The surface that this nanobody covered on CcdB, a bacterial toxin that poisons DNA gyrase, was a patch of strands bordered by loops and a little helix. Nonpolar side chains lay across its middle, with polar and charged groups around them. All structures and outcomes described here came from computation, and no affinity was measured.

Target sequence: MTDQFDVYANVGQNKNIPYVVVVQSKIFDASPRRVVVPLVRKSTHSPTPSRFTPELTVSGHSVILQPLEMTSVPLAALSKPAGSLKDQGQTIIDALDELFTRSFG

Starting nanobody sequence: DVQLVESGGGLVQPGGSLRLSCAASGRISSSHAMGWFRQAPGKAREFVVAINSRGSTNDAVSLEGRFTISRDNAKNTVYLQINSLRPEDTAVYYCASPAVVTGSLRLFELAIDYWGQGTLVTVSS

Predicted starting complex, target first:
């Protein structure tokens, strides 16, 4: 139904969050829920992008990944496909690694 | 078993005020975010306002702050105070909650699992 790094429009009214991206591995496709991360609109008041909050492009729009706002949603809420960030999947994974498994040497 | 039961709807004149209640039961507790949506005749259901377990709120910008959510954790109930009512506020108002505990309201509209039956608010012009 969804693939990892598929992008969906946020059908809600918050115009500062135009999209969400599915970060869940395909091995969990049987679940009725999907783990998503919001893609917030880049603005003049946005923080500088970082490895943890990278800038990405969806359909020509600049957005910033917000891993700390990761959320589980029902599959049915993902009703408006808006493309894929699979070609930037490593950037997303690196950001999530910062959240979960970062180490310092 | 989860139930969300709204009450307090009715007929009101423009400029009036109304308070809606939503009593939650089952697995929905004071740890869950809760919120309100509305559906006017012939329109899609739209987000109104939500509140999280810490009392932080998020409301739809288009409603101009006329809608205030609050909660009473002892009664497991949320309230919607609607002020300066206008005819365009006529709608069925629904209480809603996700099944999962989450602190963020940023994706509340996408996370909903449970809906109440709705309560009708009619604002006569």

Residues are numbered sequentially along each chain, without an antibody numbering scheme. The starting binder met the target through its third complementarity-determining region, CDR3, the loop in which every swap lay. Each step was compared with the current lead, the best design up to that point.

The first step combined R106Q and E109D. The binder's R106 had rested against the target's I17 and E69, while E109 had touched G12 and hydrogen-bonded to the backbone of Q13. The pair was predicted to be beneficial and became the current lead. Q106 gave up I17, stayed against E69 and formed side-chain and backbone hydrogen bonds with the target's N14, while the shorter D109 kept its predecessor's contacts. Elsewhere, the binder's framework residue F47 gained a backbone hydrogen bond to Q13, V100 reached the target's R33, and L110 reached V11. A neutral amide may have suited this polar loop, although neither swap was tested alone.

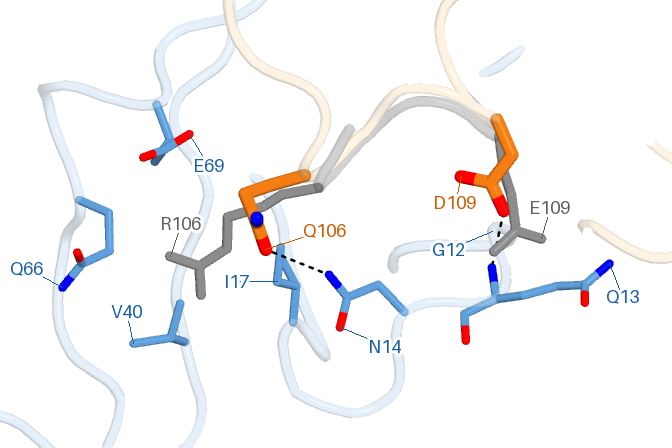
R106Q and E109D near the target's G12, Q13, N14, I17 and E69, with old side chains in gray, new ones in orange and target residues in blue. The close-ups each come from a single predicted structure, whose polar contacts are dashed; the discussion ignores those that don't recur across predictions.

Next came L107F with L110K. The binder's L107 had nestled among the target's I17, V20, P38 and T71, and L110 against V11, V73 and A77. This step was predicted to be strongly deleterious, and no reliable binding arrangement emerged. A rigid ring might have crowded the first site, or a charge might have been costly against the greasy second one.

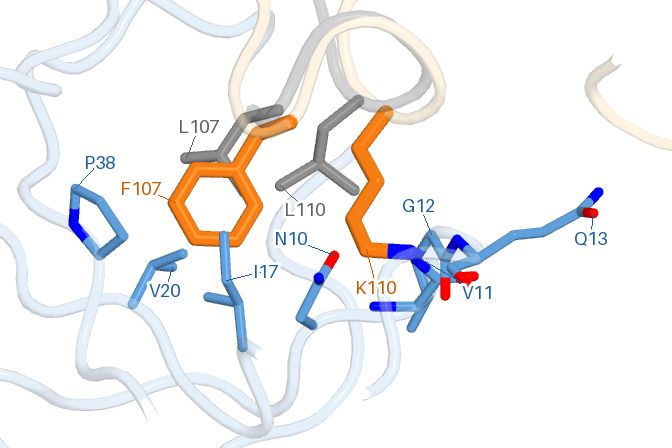
L107F and L110K, overlaid on the earlier design's pose, with the target's V11, I17, V20 and P38.

S104K and A111W were then tried together. The binder's S104 had lain against the target's E69 and hydrogen-bonded to it, whereas A111 only grazed R33 and the strand from T71 to P74. The prediction was a strongly deleterious change, with the binder's placement left uncertain. Lysine could in principle pair with glutamate, but both new side chains were much larger than the old ones, and either may have lacked room.

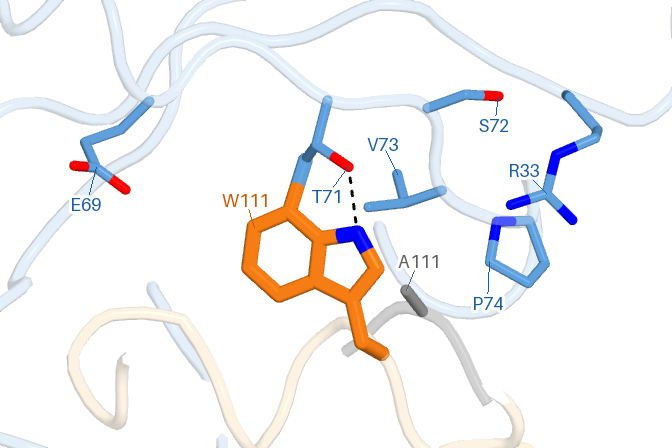
A111W beside the target's R33 and T71 to P74.

The following step paired A111Y with I112P, replacing that same alanine and a binder isoleucine that just brushed the target's P74. It was predicted to be strongly deleterious, yielding no dependable model of the complex. Tyrosine added bulk close to the target's strand, while proline restricted the backbone and removed an amide hydrogen. Either could have disturbed the loop.

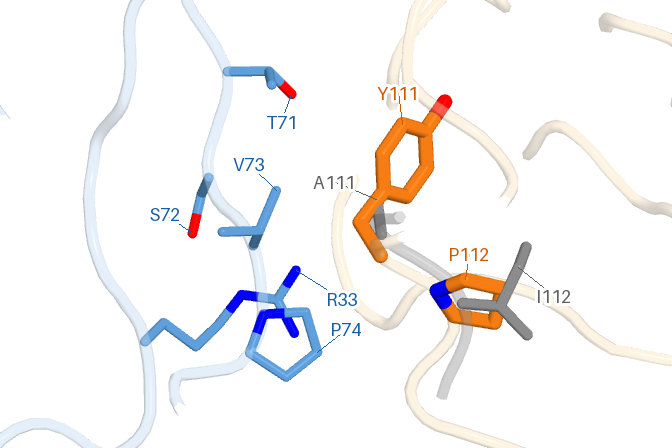
A111Y and I112P near the target's R33, S72, V73 and P74.

L110F on its own enlarged the binder leucine that sat against the target's V11, V73 and A77. The swap was predicted to be deleterious. The ring kept those partners and added N10, V20 and L78, but the binder's F47 lost its backbone hydrogen bond to Q13. The larger side chain may have shifted the binder, so that touching more of the target did not mean a better fit.

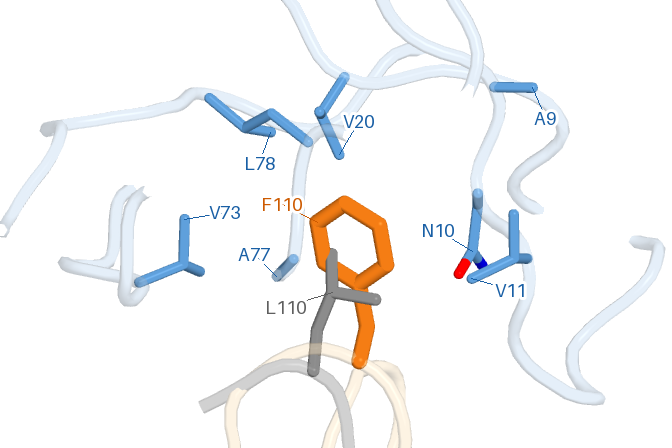
L110F among the target's N10, V11, V20, V73, A77 and L78.

A111V and I112M changed the binder's light contacts with the target's R33 and the strand ending at P74. Together they were predicted to be strongly deleterious, and the binder could not be placed with confidence. Both residues stayed nonpolar, so shape was a likelier cause than polarity: position 111 gained a branch next to the backbone, and position 112 lost one.

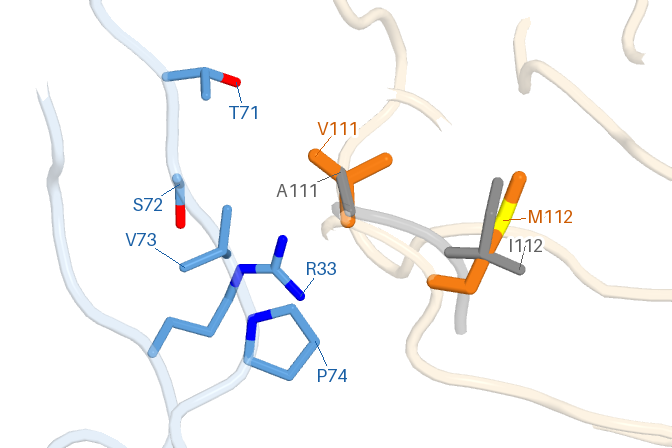
A111V and I112M alongside the target's R33 and T71 to P74.

Another step joined S104E to L110F, replacing the binder serine bonded to the target's E69 and the leucine beside V11, V73 and A77. A strongly deleterious effect was predicted, with no trustworthy pose. Because L110F alone had done less harm, the glutamate probably added to the damage. It was longer than serine and offered no hydrogen-bond donor to the target's carboxylate.

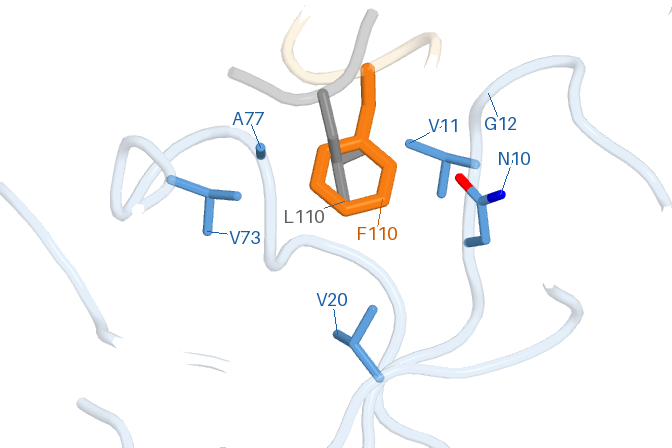
L110F with the target's V11, V20, V73 and A77.

L110I exchanged the binder leucine touching the target's V11, V73 and A77 for its isomer. This was predicted to be neutral, and the current lead was retained. Isoleucine held on to V11 and V73, though not A77. The site apparently tolerated a moved branch as long as size and aliphatic character were preserved.

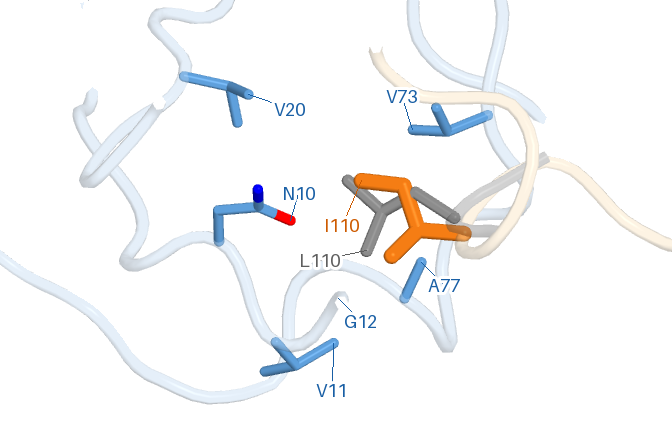
L110I beside the target's V11, V73 and A77.

S104D put a short acid in place of the binder serine that hydrogen-bonded to the target's E69. The swap was predicted to be strongly deleterious and gave no convincing complex. Aspartate, when ionized, cannot donate a hydrogen bond as a hydroxyl does, and its charge near E69 may have compounded that loss.

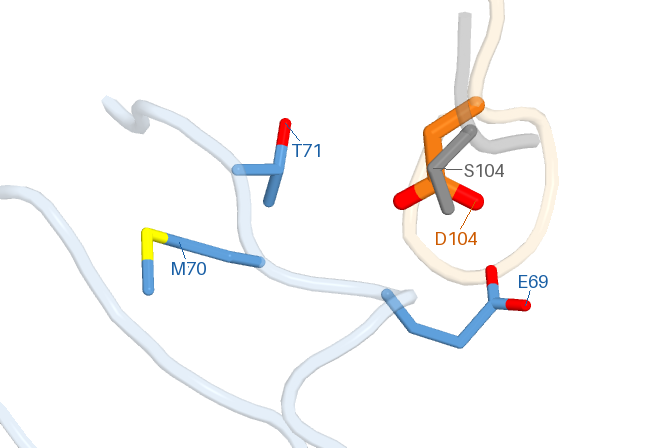
S104D near the target's E69, M70 and T71.

S104I offered the target's E69 a branched hydrocarbon instead of the same serine. It too was predicted to be strongly deleterious, leaving the binding mode unresolved. Charge repulsion could not explain this result, which pointed instead to a need for the hydroxyl, the small size of serine, or both.

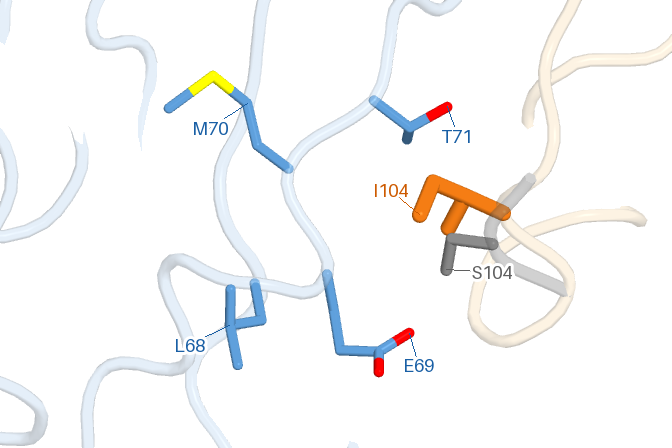
S104I next to the target's L68, E69, M70 and T71.

With D113E, the binder aspartate that formed a salt bridge with the target's R33 grew by one methylene group. The change was predicted to be beneficial and was carried forward. E113 preserved the salt bridge and also leaned on the target's P74. The extra length probably let the acid reach the arginine while laying its carbon chain against the proline ring.

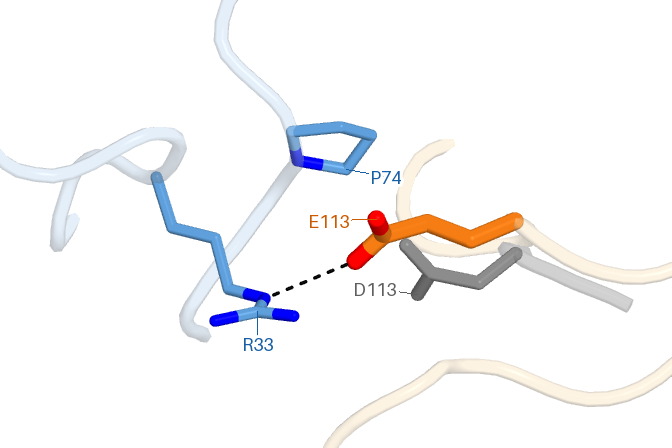
D113E with the target's R33 and P74.

L110I was then revisited together with I112V. In the current lead, the binder's L110 contacted the target's V73 and A77, and I112 skimmed P74. This combination was predicted to be beneficial, and both swaps were kept. I110 rested on V11 and V73, V112 still only skimmed P74, and the binder's Q106 lost its backbone hydrogen bond to N14. These contacts did not explain the gain. L110I had been neutral before E113 was present, so the benefit could have come from the valine or from the residues acting together.

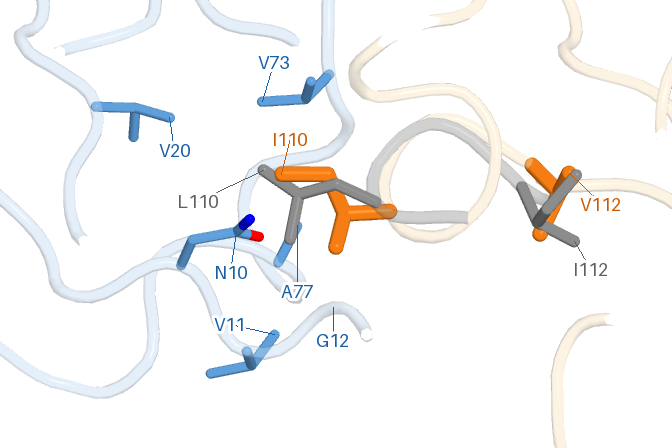
L110I and I112V, shown with the target's V11, V20, V73 and A77.

T102N and G103F altered an earlier stretch of the loop, where the binder's T102 made faint contact with the target's T71 and G103 had no lasting partner. The step was predicted to be beneficial and supplied the new current lead. N102 settled against T71 and S72 and hydrogen-bonded to the S72 backbone, while F103 found no consistent contact. An amide is well suited to the exposed backbone of a strand, which made asparagine a plausible contributor, but replacing the flexible glycine might also have steadied the loop.

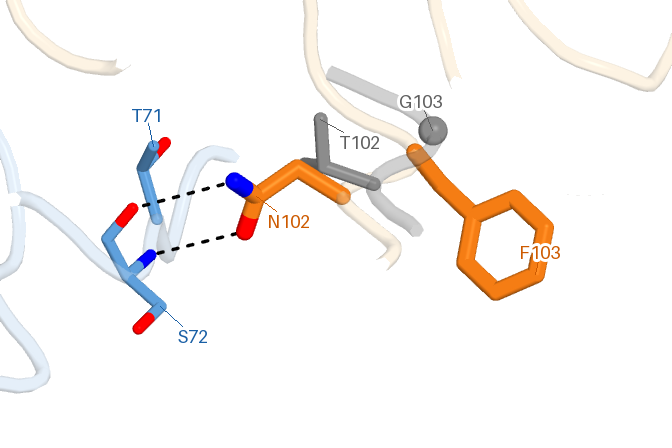
T102N and G103F near the target's T71 and S72.

L107H was tried with A111Y. The binder leucine had occupied the patch formed by the target's I17, V20, P38 and T71, and the alanine had lightly touched T71 to P74. The pair was predicted to be strongly deleterious, and no credible pose was found. A polar ring on a largely nonpolar patch and a bulky ring beside the strand were both possible causes.

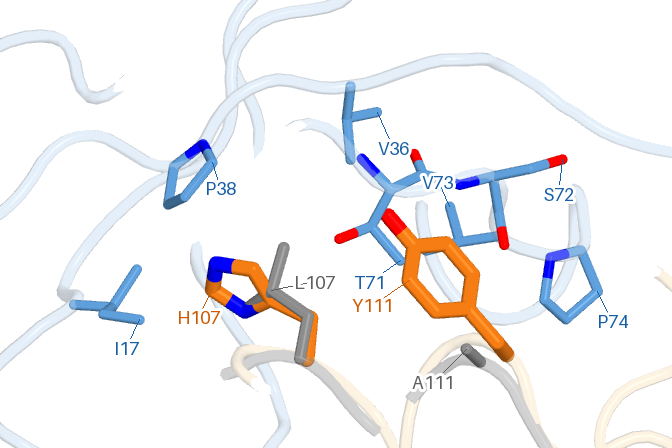
L107H and A111Y, overlaid on the earlier design's pose, with the target's I17, P38 and T71 to P74.

S104V replaced the binder serine, still hydrogen-bonded to the target's E69, with a small branched side chain. The effect was predicted to be strongly deleterious. Valine stayed against E69 without the hydrogen bond, and the binder's N102 lost its hold on T71 and S72, including the bond to the backbone. Serine therefore seemed to help position the neighboring part of the loop, a role that would fit the results of all its replacements.

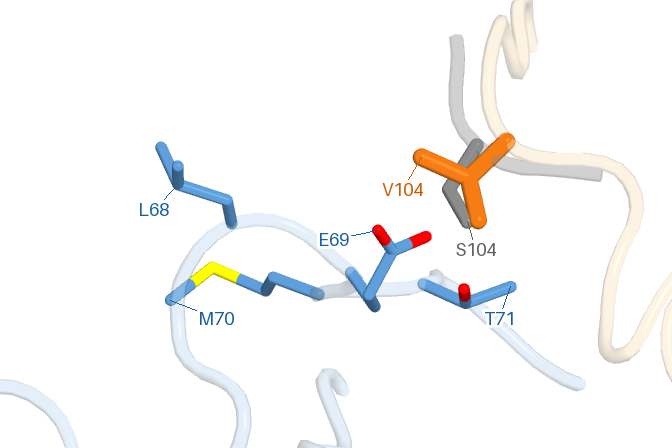
S104V beside the target's L68, E69, M70 and T71.

L107M was combined with E113D. The binder's L107 had lain against the target's I17, V20, P38 and T71, and E113 had paired with R33 while touching P74. This step was predicted to be strongly deleterious. M107 kept the leucine's partners, and D113 kept the salt bridge but lost P74. Backbone hydrogen bonds even appeared between the binder's Q106 and the target's N14, and between A111 and R33. Undoing the helpful D113E probably cost something, and flexible methionine may have fitted less well, but the contacts did not account for so large a drop.

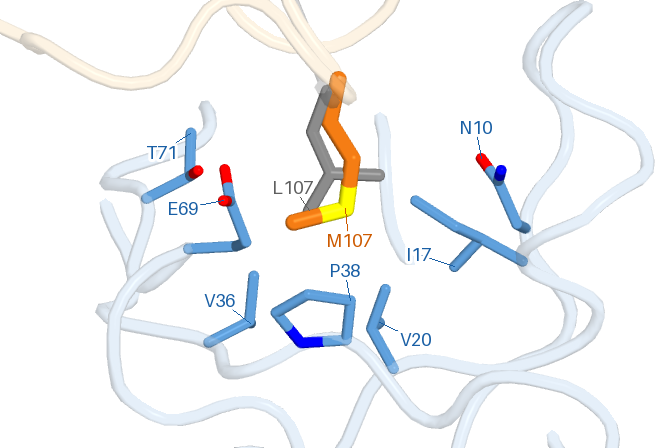
L107M among the target's I17, V20, P38 and T71.

The best design overall was thus the one reached with T102N and G103F, which also carried R106Q, E109D, L110I, I112V and D113E. It was predicted to be far better than the starting nanobody, and its interface was modelled with confidence.

Final nanobody sequence: DVQLVESGGGLVQPGGSLRLSCAASGRISSSHAMGWFRQAPGKAREFVVAINSRGSTNDAVSLEGRFTISRDNAKNTVYLQINSLRPEDTAVYYCASPAVVNFSLQLFDIAVEYWGQGTLVTVSS

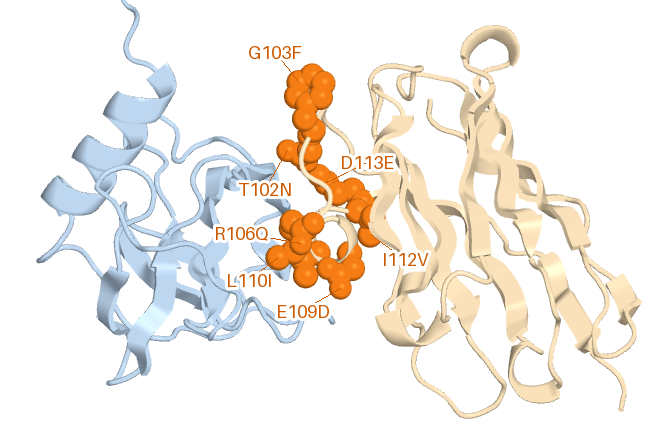
The whole final complex, with the target in pale blue, the binder in pale orange and the side chains that differ from the start as orange spheres.

For this target, the predictions favored medium-sized aliphatic side chains at the center of the interface: leucine at binder position 107 against the target's I17, V20, P38 and T71, and isoleucine or leucine at 110 against V11, V73 and A77. Around them, they favored serine at 104 to hydrogen-bond with E69, and glutamate at 113 to pair with R33 and reach P74, with the binder's V100 also resting on R33. The preferred polar rim had N102 bonded to the target's S72 backbone, Q106 to N14 and D109 to the Q13 backbone, although each of these arrived as part of a pair of swaps.

The predictions argued most clearly against acidic or branched nonpolar replacements for the binder's S104, and against phenylalanine at 110. They also disfavored every design that replaced L107, enlarged A111, put lysine at 104 or 110, or put proline or methionine at 112, though those swaps were never tested singly. On the whole, they favored compact nonpolar side chains framed by well-placed polar groups over added bulk at the interface.